# Antibody edits against a DUF2314 domain-containing protein

The target was a DUF2314 domain-containing protein from the Bacillus cereus group.

Target sequence (residues unprefixed): MYTLVDGLMQNKLHPETFEIPTKEELSSLRNGKIVKLGFEEEGKLTERMWVSIVEVGSDRSEFKGVLDNIPAQLDTVKYQDVIEFEAKNILAIFED

Starting Fv (heavy chain H: and light chain L:, each numbered sequentially): VH: EVQLQQSGAELVKAGASVKLSCPASGLTITKYTMHWVKQRPEQGLEWIGRINPSSGSTKFDPKFQGKATITADTSSNTAYLQLSSLTSEDTAVYYCARANKGLLDYWGQGTTLTVSS VL: DIQMTQSSSSFSVSLGDRVTITCKATEDIRKAVAWYQQKPGSAPRLLISGASTLQTGVPSRFSGSGSGKDYTLSITSLQTEDVATYYCQQYLIFPYTFGGGTKLEIK

Here is the predicted structure of the unmutated complex.
């Protein structure tokens, strides 16, 4: 079973070295935007991977997306998996 | 061992309400989302909605807005489906299921609800 | 909402047959398709996720394929225990939606 990094918590613990999107940047998210999530599995290195948003929940606190990377080591998540996540899990927003 | 031991069959009069339970064992419901699915014999499977027990957030198919309420009690590790203003259209088997990665990978045995006039 | 259509409601089949069940979505669902098996008196059982990924404990005679809007479930050597109703389901967006089901019956 994989888990997602809590970027908000990591930023609070390491404010100078762990950057996350601002509330303004998060408010601009919509279907088709691509975000980075941190995927963790016990005994393995964290993999930061891109997820394409397919559904934005009310108040922009909950999301559904599709994994756009192939995991290098993780076994519990695969390319094209549907990922449910929260705003706190978003580590970066892809910019063209 | 994972078990979703749904409550027993119900016979309920039209116009009443019913609350169906889905106690879980071998899993902690706050690690999953809990979903409810309706099955009438000739209409197949219909998704009702789901709850995220850790946040209390719910989603419903619009067809069940106002009909169905989904709750969870994390202290008893139990999900619930309440149906109001029962009619003959509500006669069905109701399944609870956990979702892993959005996939309904484990289902309870179902609760048969019969609505009498 | 995304609708899922299974064009055949039933097939008459023989043991050892190759059976193919199709499912069409109204929109591209990016392979976010699950297939379920349901036997009489039992809950559905997840067989395949992501259009083609077999679940643990599912026999290798089951396979799935497809992309975009069109998906298939295949059984390459039908066994007696495979007599059941099969449903496709999209899980890309809410609400989740199921196909109407395809029932296999032995001749």
């Amino acid at each position: 079973m994989y888990t997602l990094v809590d970027g908000l918590m990591q930023n609070k613990l390491h404010p100078e070295t762990f950057e996350i999107p601002t509330k303004e940047e998060l408010s601009s998210l919509r279907n088709g935007k691509i975000v980075k999530l941190g995927f963790e599995e016990e005994g393995k290195l964290t993999e930061r991977m891109w997820v394409s948003i397919v559904e934005v929940g009310s108040d922009r606190s909950e999301f559904k997306g599709v994994l756009d990377n192939i995991p290098a080591q993780l076994d519990t998540v695969k390319y094209q998996d549907v990922i449910e996540f929260e705003a706190k899990n978003i580590l970066a927003i892809f910019e063209d | 061992e994972v078990q979703l031991q749904q409550s027993g069959a119900e016979l309920v009069k039209a116009g009443a309400s019913v609350k169906l339970s889905c106690p879980a064992s071998g899993l902690t419901i706050t690690k999953y989302t809990m979903h409810w699915v309706k099955q009438r014999p000739e209409q197949g499977l219909e998704w009702i909605g789901r709850i995220n027990p850790s946040s209390g957030s719910t989603k419903f198919d619009p067809k069940f807005q106002g009909k169905a309420t989904i709750t969870a009690d994390t202290s008893s590790n139990t999900a619930y489906l309440q149906l109001s203003s029962l009619t003959s259209e509500d006669t069905a088997v109701y399944y609870c299921a956990r979702a892993n990665k959005g996939l309904l990978d484990y289902w309870g045995q179902g609760t048969t609800l019969t609505v009498s006039s | 909402d995304i609708q899922m259509t299974q064009s055949s409601s039933s097939f008459s089949v023989s043991l050892g047959d190759r059976v193919t069940i199709t499912c069409k979505a109204t929109e591209d669902i990016r392979k976010a398709v699950a297939w379920y098996q349901q036997k009489p008196g039992s809950a559905p059982r997840l067989l395949i996720s992501g259009a083609s990924t077999l679940q643990t404990g599912v026999p290798s005679r089951f396979s799935g394929s497809g992309s975009g809007k069109d998906y298939t479930l295949s059984i390459t050597s039908l066994q007696t225990e495979d007599v059941a109703t099969y449903y496709c389901q999209q899980y890309l967006i809410f609400p989740y939606t199921f196909g109407g089901g395809t029932k296999l019956e032995i001749k």

All structures and changes in binding described here came from computation, and none was measured.

## 1. L:I93R

L:I93, in CDR-L3, lay against target E55 and was changed to arginine. The variant was expected to bind about as well as its parent, the starting design, which was kept. The arginine rested on V54 and E55 without forming a salt bridge, so its aliphatic stem probably just stood in for isoleucine.

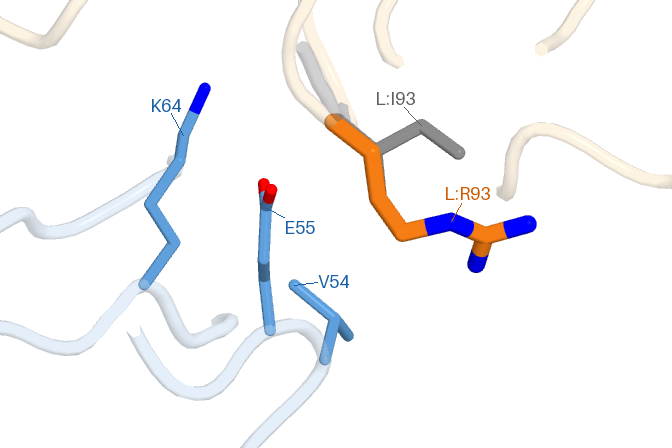
L:I93R near V54, E55 and K64, with the old side chain gray, the new one orange and target residues blue. In every panel, a dashed line is a polar contact in that particular model; a bond that most other predictions lack is treated as absent in the text.

## 2. H:K101R

Arginine replaced H:K101, a CDR-H3 lysine that formed a salt bridge with D81 and a hydrogen bond to the T76 backbone. A weaker binder was expected, and the edit was dropped. The model could not place the variant reliably. Since the charge was preserved, the site may suit lysine's compact ammonium group better than a broad guanidinium.

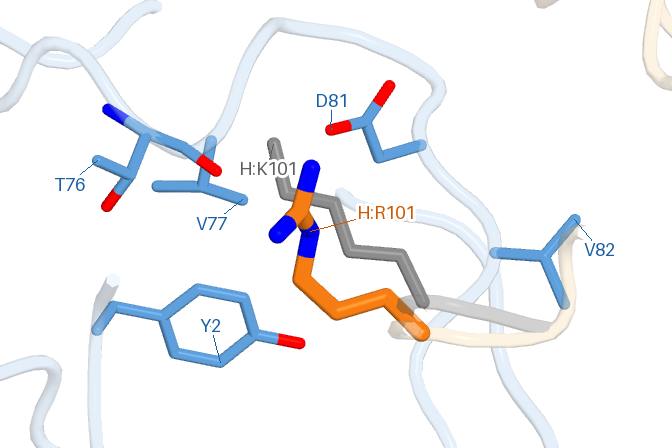
H:K101R with target Y2, T76, V77, D81 and V82.

## 3. L:Y91I

L:Y91 in CDR-L3 leaned on V82 and hydrogen-bonded to K64 through its backbone. With isoleucine there, the variant was expected to be a much weaker binder and was discarded. No dependable bound structure emerged, but a short, branched side chain may be unable to cover V82 as the ring did.

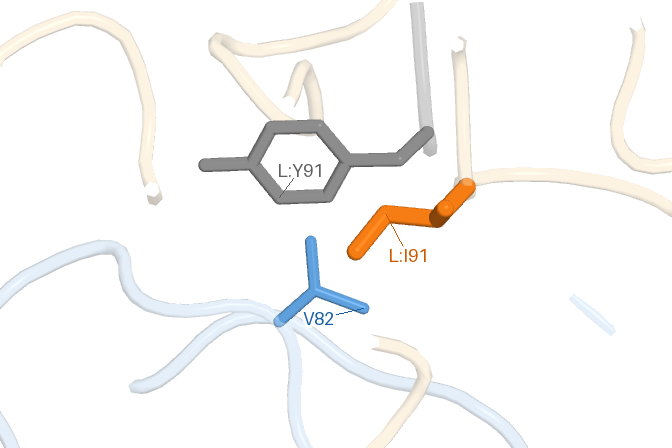
L:Y91I beside target V82.

## 4. L:I93S + L:Y96D

In CDR-L3, serine replaced L:I93, which lay against E55, and aspartate replaced L:Y96, which only grazed K64 and E84. This variant was expected to be a stronger binder and became the parent.

L:S93 hydrogen-bonded to E55, and L:D96 formed a salt bridge with K64. Elsewhere, H:K101 gained packing against D81, while L:L92 lost its backbone hydrogen bond to K64. Trading a loosely engaged ring for a charge pair is a plausible reason for the gain, though neither edit was tried alone.

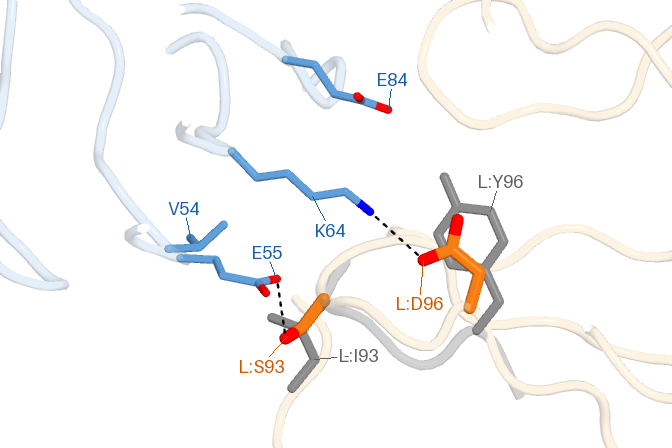
L:I93S + L:Y96D among target V54, E55, K64 and E84.

## 5. L:S93V

L:S93, hydrogen-bonded to E55, was exchanged for valine. The result was expected to be a stronger binder than the parent and took its place. Valine gave up the hydrogen bond but nestled against both V54 and E55. Nonpolar contact here was probably worth more than a polar bond that had to compete with water.

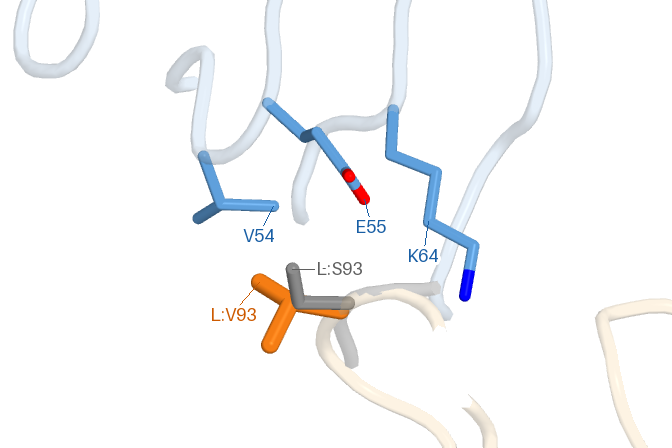
L:S93V with target V54, E55 and K64.

## 6. H:R50K + L:F94R

Lysine replaced H:R50 in CDR-H2, a salt-bridge partner of E84. Arginine replaced L:F94 in CDR-L3, which lay across E55 and K64 and bonded to E55 through its backbone. A far weaker binder was expected, so the parent stayed. The variant's placement was too uncertain to assign contacts. Losing the ring and putting a positive charge near K64 could both have hurt, but H:R50K may have contributed too.

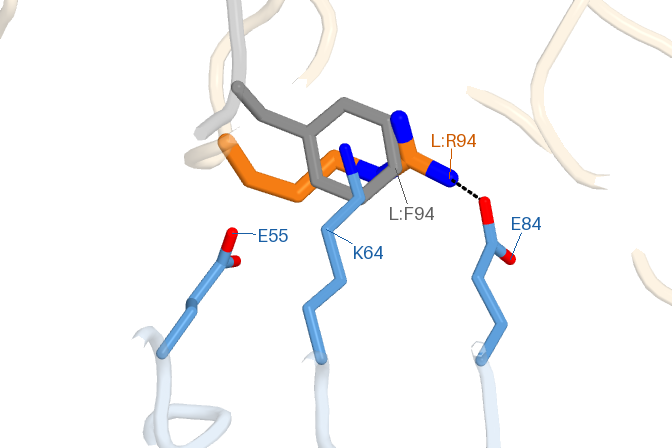
The L:F94R edit near target E55, K64 and E84.

## 7. H:S55T + L:V93R

H:S55 in CDR-H2, then hydrogen-bonded to E62, became threonine, and L:V93, against V54 and E55, became arginine. Expected binding was essentially unchanged, and the parent was retained. The threonine lost the E62 bond and only brushed E86, while the arginine kept valine's partners. Either both edits mattered little or their effects cancelled.

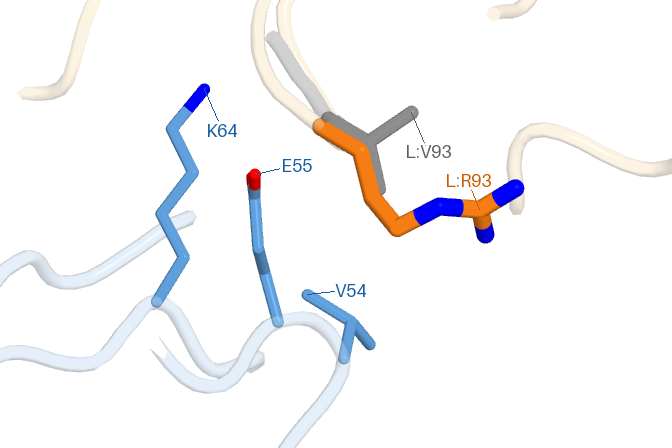
The L:V93R edit with target V54, E55 and K64.

## 8. L:R30V + L:V93R

Valine replaced L:R30 in CDR-L1, which in the parent lay against V66, and arginine again replaced L:V93 over V54 and E55. This pair was expected to make a stronger binder, and both edits were carried forward.

L:V30 made only glancing contact with Q80, and L:R93 still rested on V54 and E55. Because L:V93R had brought no gain alongside H:S55T, the comparison points tentatively toward L:R30V, which was never tried alone. The contacts did not explain the improvement.

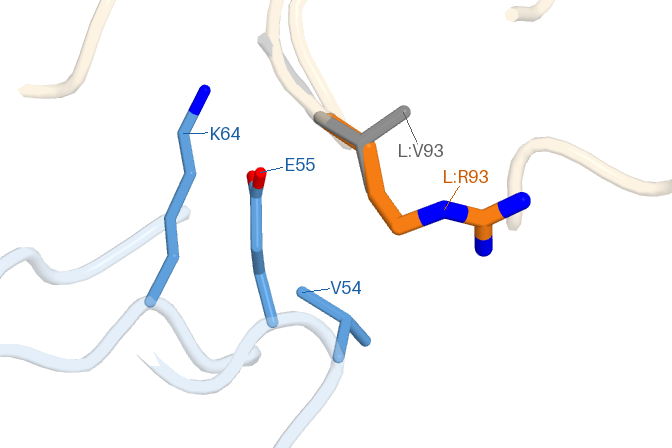
The L:V93R edit of this pair beside target V54, E55 and K64.

## 9. L:Y91N

Asparagine took the place of L:Y91, whose ring covered V82 and whose backbone bonded to K64. The variant was expected to be a far weaker binder and was set aside. The backbone bond survived, but the V82 contact disappeared, as did the packing of H:K101 on D81. A salt bridge gained between H:R50 and E62 did not compensate. Together with L:Y91I, this suggested that the large ring itself mattered.

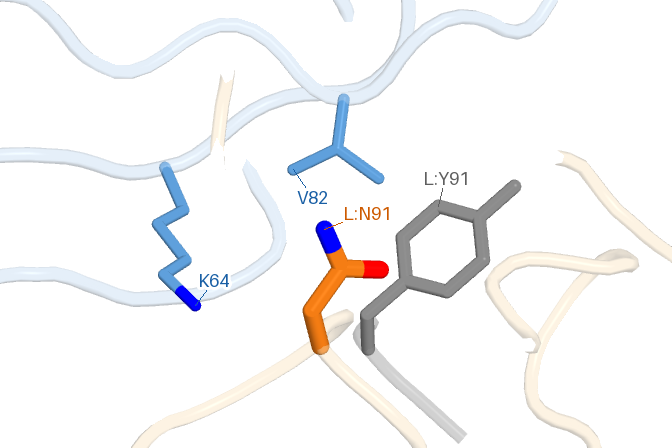
L:Y91N with target K64 and V82.

## 10. L:L92M

L:L92, the CDR-L3 leucine resting on V54, was changed to methionine. The parent was kept, as the variant was expected to be a much weaker binder. Methionine also lay against V54, so the contacts left the loss unexplained. Leucine's branched shape may fit better than a more flexible chain.

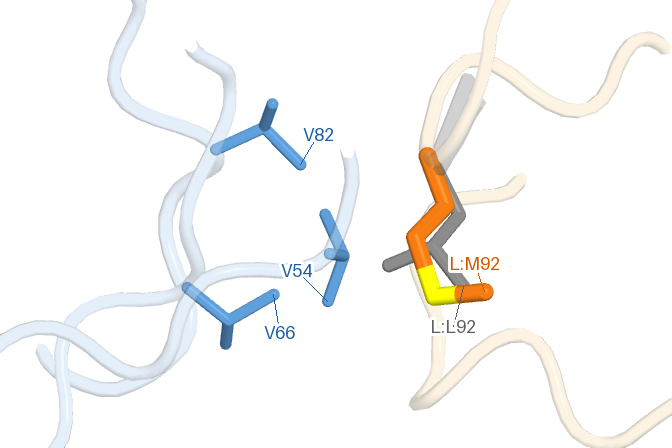
L:L92M near target V54, V66 and V82.

## 11. H:S55N

H:S55, which in this parent only skimmed E62, became asparagine. Neither a stronger nor a weaker binder was expected, and the edit was not kept. Asparagine made faint contact with E62 and E86, consistent with a position at the rim that contributed little.

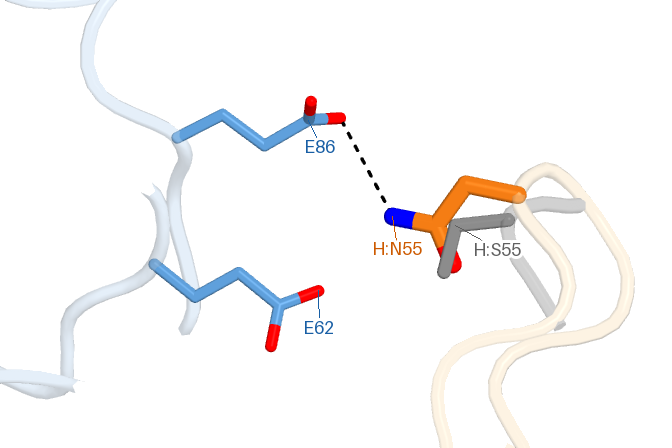
H:S55N with target E62 and E86.

## 12. H:N100M + L:R93F

Methionine replaced H:N100 in CDR-H3, which scarcely reached M1, and phenylalanine replaced L:R93 on V54 and E55. The combination was expected to be a much weaker binder and was dropped.

H:M100 settled against M1 and Y2, whereas L:F93 only grazed V54, E55 and K64. Contacts also appeared between H:R50 and E62, L:T53 and K78, and the L:L92 backbone and K64, so added contacts were no guarantee of a better prediction. The rigid ring may have fitted poorly at L:93, but the two edits could not be separated.

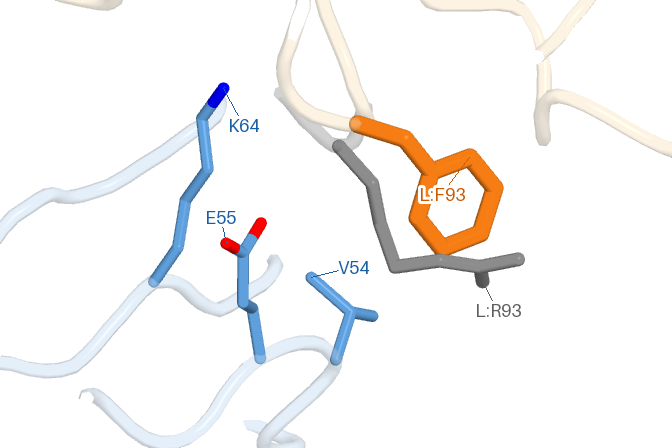
The L:R93F edit near target V54, E55 and K64.

## 13. L:Y91P + L:F94R

Proline replaced L:Y91, which touched V82 and K64, and arginine replaced L:F94, which touched E55 and K64. A far weaker binder was expected, leaving the parent in place. The model found no trustworthy bound arrangement. Two aromatic side chains were gone, and proline may also have distorted a loop that bonded to the target through its backbone.

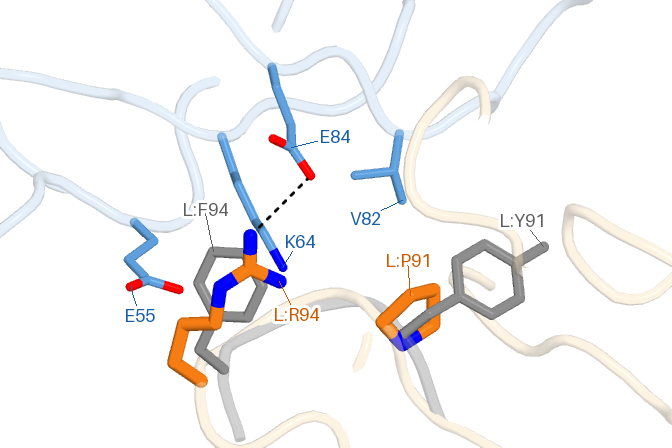
L:Y91P + L:F94R among target E55, K64, V82 and E84.

## 14. H:N100G + L:L92G

Glycine was put at both H:N100, in marginal contact with M1, and L:L92, which sat on V54. This variant was expected to be a much weaker binder and was not pursued. Its contacts could not be modelled with confidence. Removing the leucine probably uncovered V54, and the glycines may have loosened both CDR3 loops.

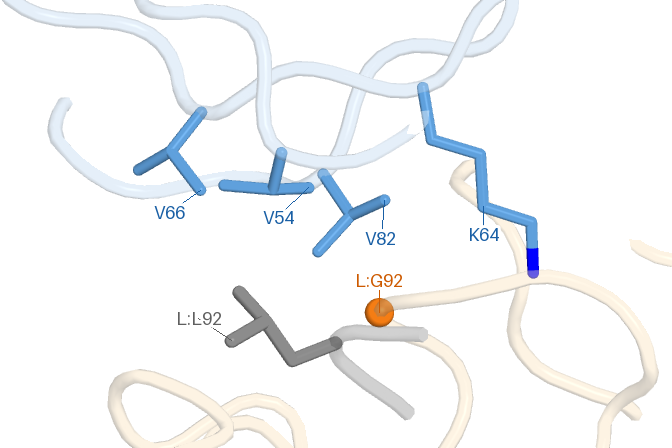
The L:L92G edit with target V54, K64, V66 and V82.

## 15. H:R50K + H:K101T

H:R50, paired with E84, became lysine. Threonine replaced H:K101, which lay against Y2 and D81, formed a salt bridge with D81 and bonded to the T76 backbone. The expectation was a far weaker binder, and the parent stood.

H:K50 bridged to both E62 and E84, but H:T101 kept only the Y2 contact. H:N52 gained a hydrogen bond to E86 and H:S57 packed against E62, while L:D96 came close to the like-charged E84. Losing the D81 and T76 interactions is a likely cause, perhaps with that repulsion, although neither edit was isolated.

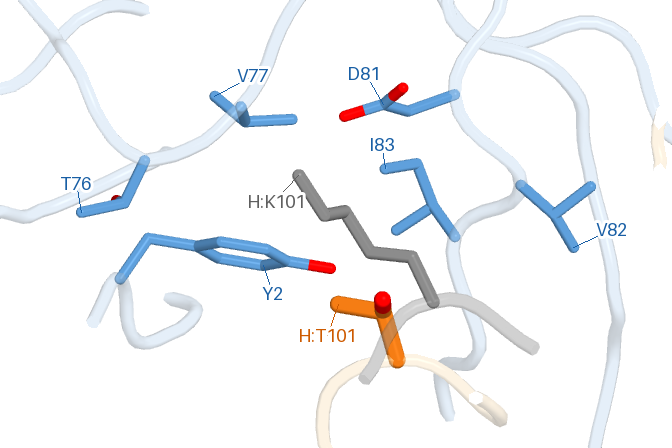
The H:K101T edit near target Y2, T76, V77, D81, V82 and I83.

## The best design

Variant 8, carrying L:R30V + L:I93R + L:Y96D relative to the start, was the best overall. It was expected to be a much stronger binder than the starting design, and its interface was modelled with moderate confidence.

Final sequence: VH: EVQLQQSGAELVKAGASVKLSCPASGLTITKYTMHWVKQRPEQGLEWIGRINPSSGSTKFDPKFQGKATITADTSSNTAYLQLSSLTSEDTAVYYCARANKGLLDYWGQGTTLTVSS VL: DIQMTQSSSSFSVSLGDRVTITCKATEDIVKAVAWYQQKPGSAPRLLISGASTLQTGVPSRFSGSGSGKDYTLSITSLQTEDVATYYCQQYLRFPDTFGGGTKLEIK

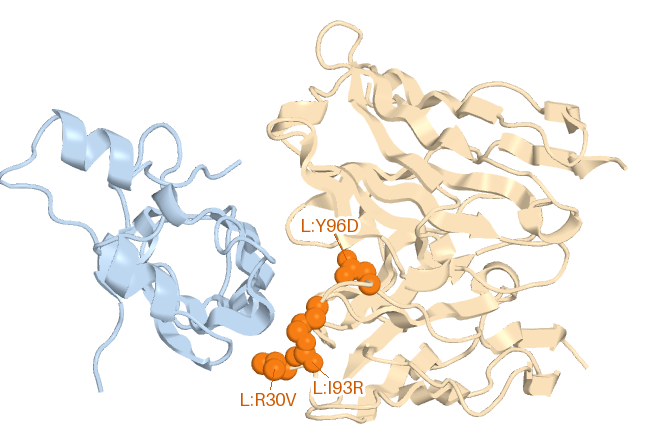
The final complex, with the target pale blue, the binder pale orange and side chains that differ from the start as orange spheres.

## What this target wants

The predictions favored a CDR-L3 that covered the target's strands with closely fitted side chains: tyrosine at L:91 on V82, leucine at L:92 on V54 and, on the evidence of paired edits only, phenylalanine at L:94 across E55 and K64. L:93 was more tolerant, accepting isoleucine, valine or arginine, with valine preferred to serine.

Around that patch, they favored complementary charges: lysine at H:101 for D81 and the T76 backbone, and probably aspartate at L:96 for K64. H:R50 paired with E84 but was never changed alone. H:55 tolerated small polar residues, and the best design had no need of arginine at L:30.

The predictions argued against removing the CDR-L3 rings at L:91 and L:94, and against the combinations that put proline or glycine in that loop or phenylalanine at L:93. Even the conservative edits L:L92M and H:K101R were disfavored, which suggests that these sites need a particular shape as well as matching chemistry.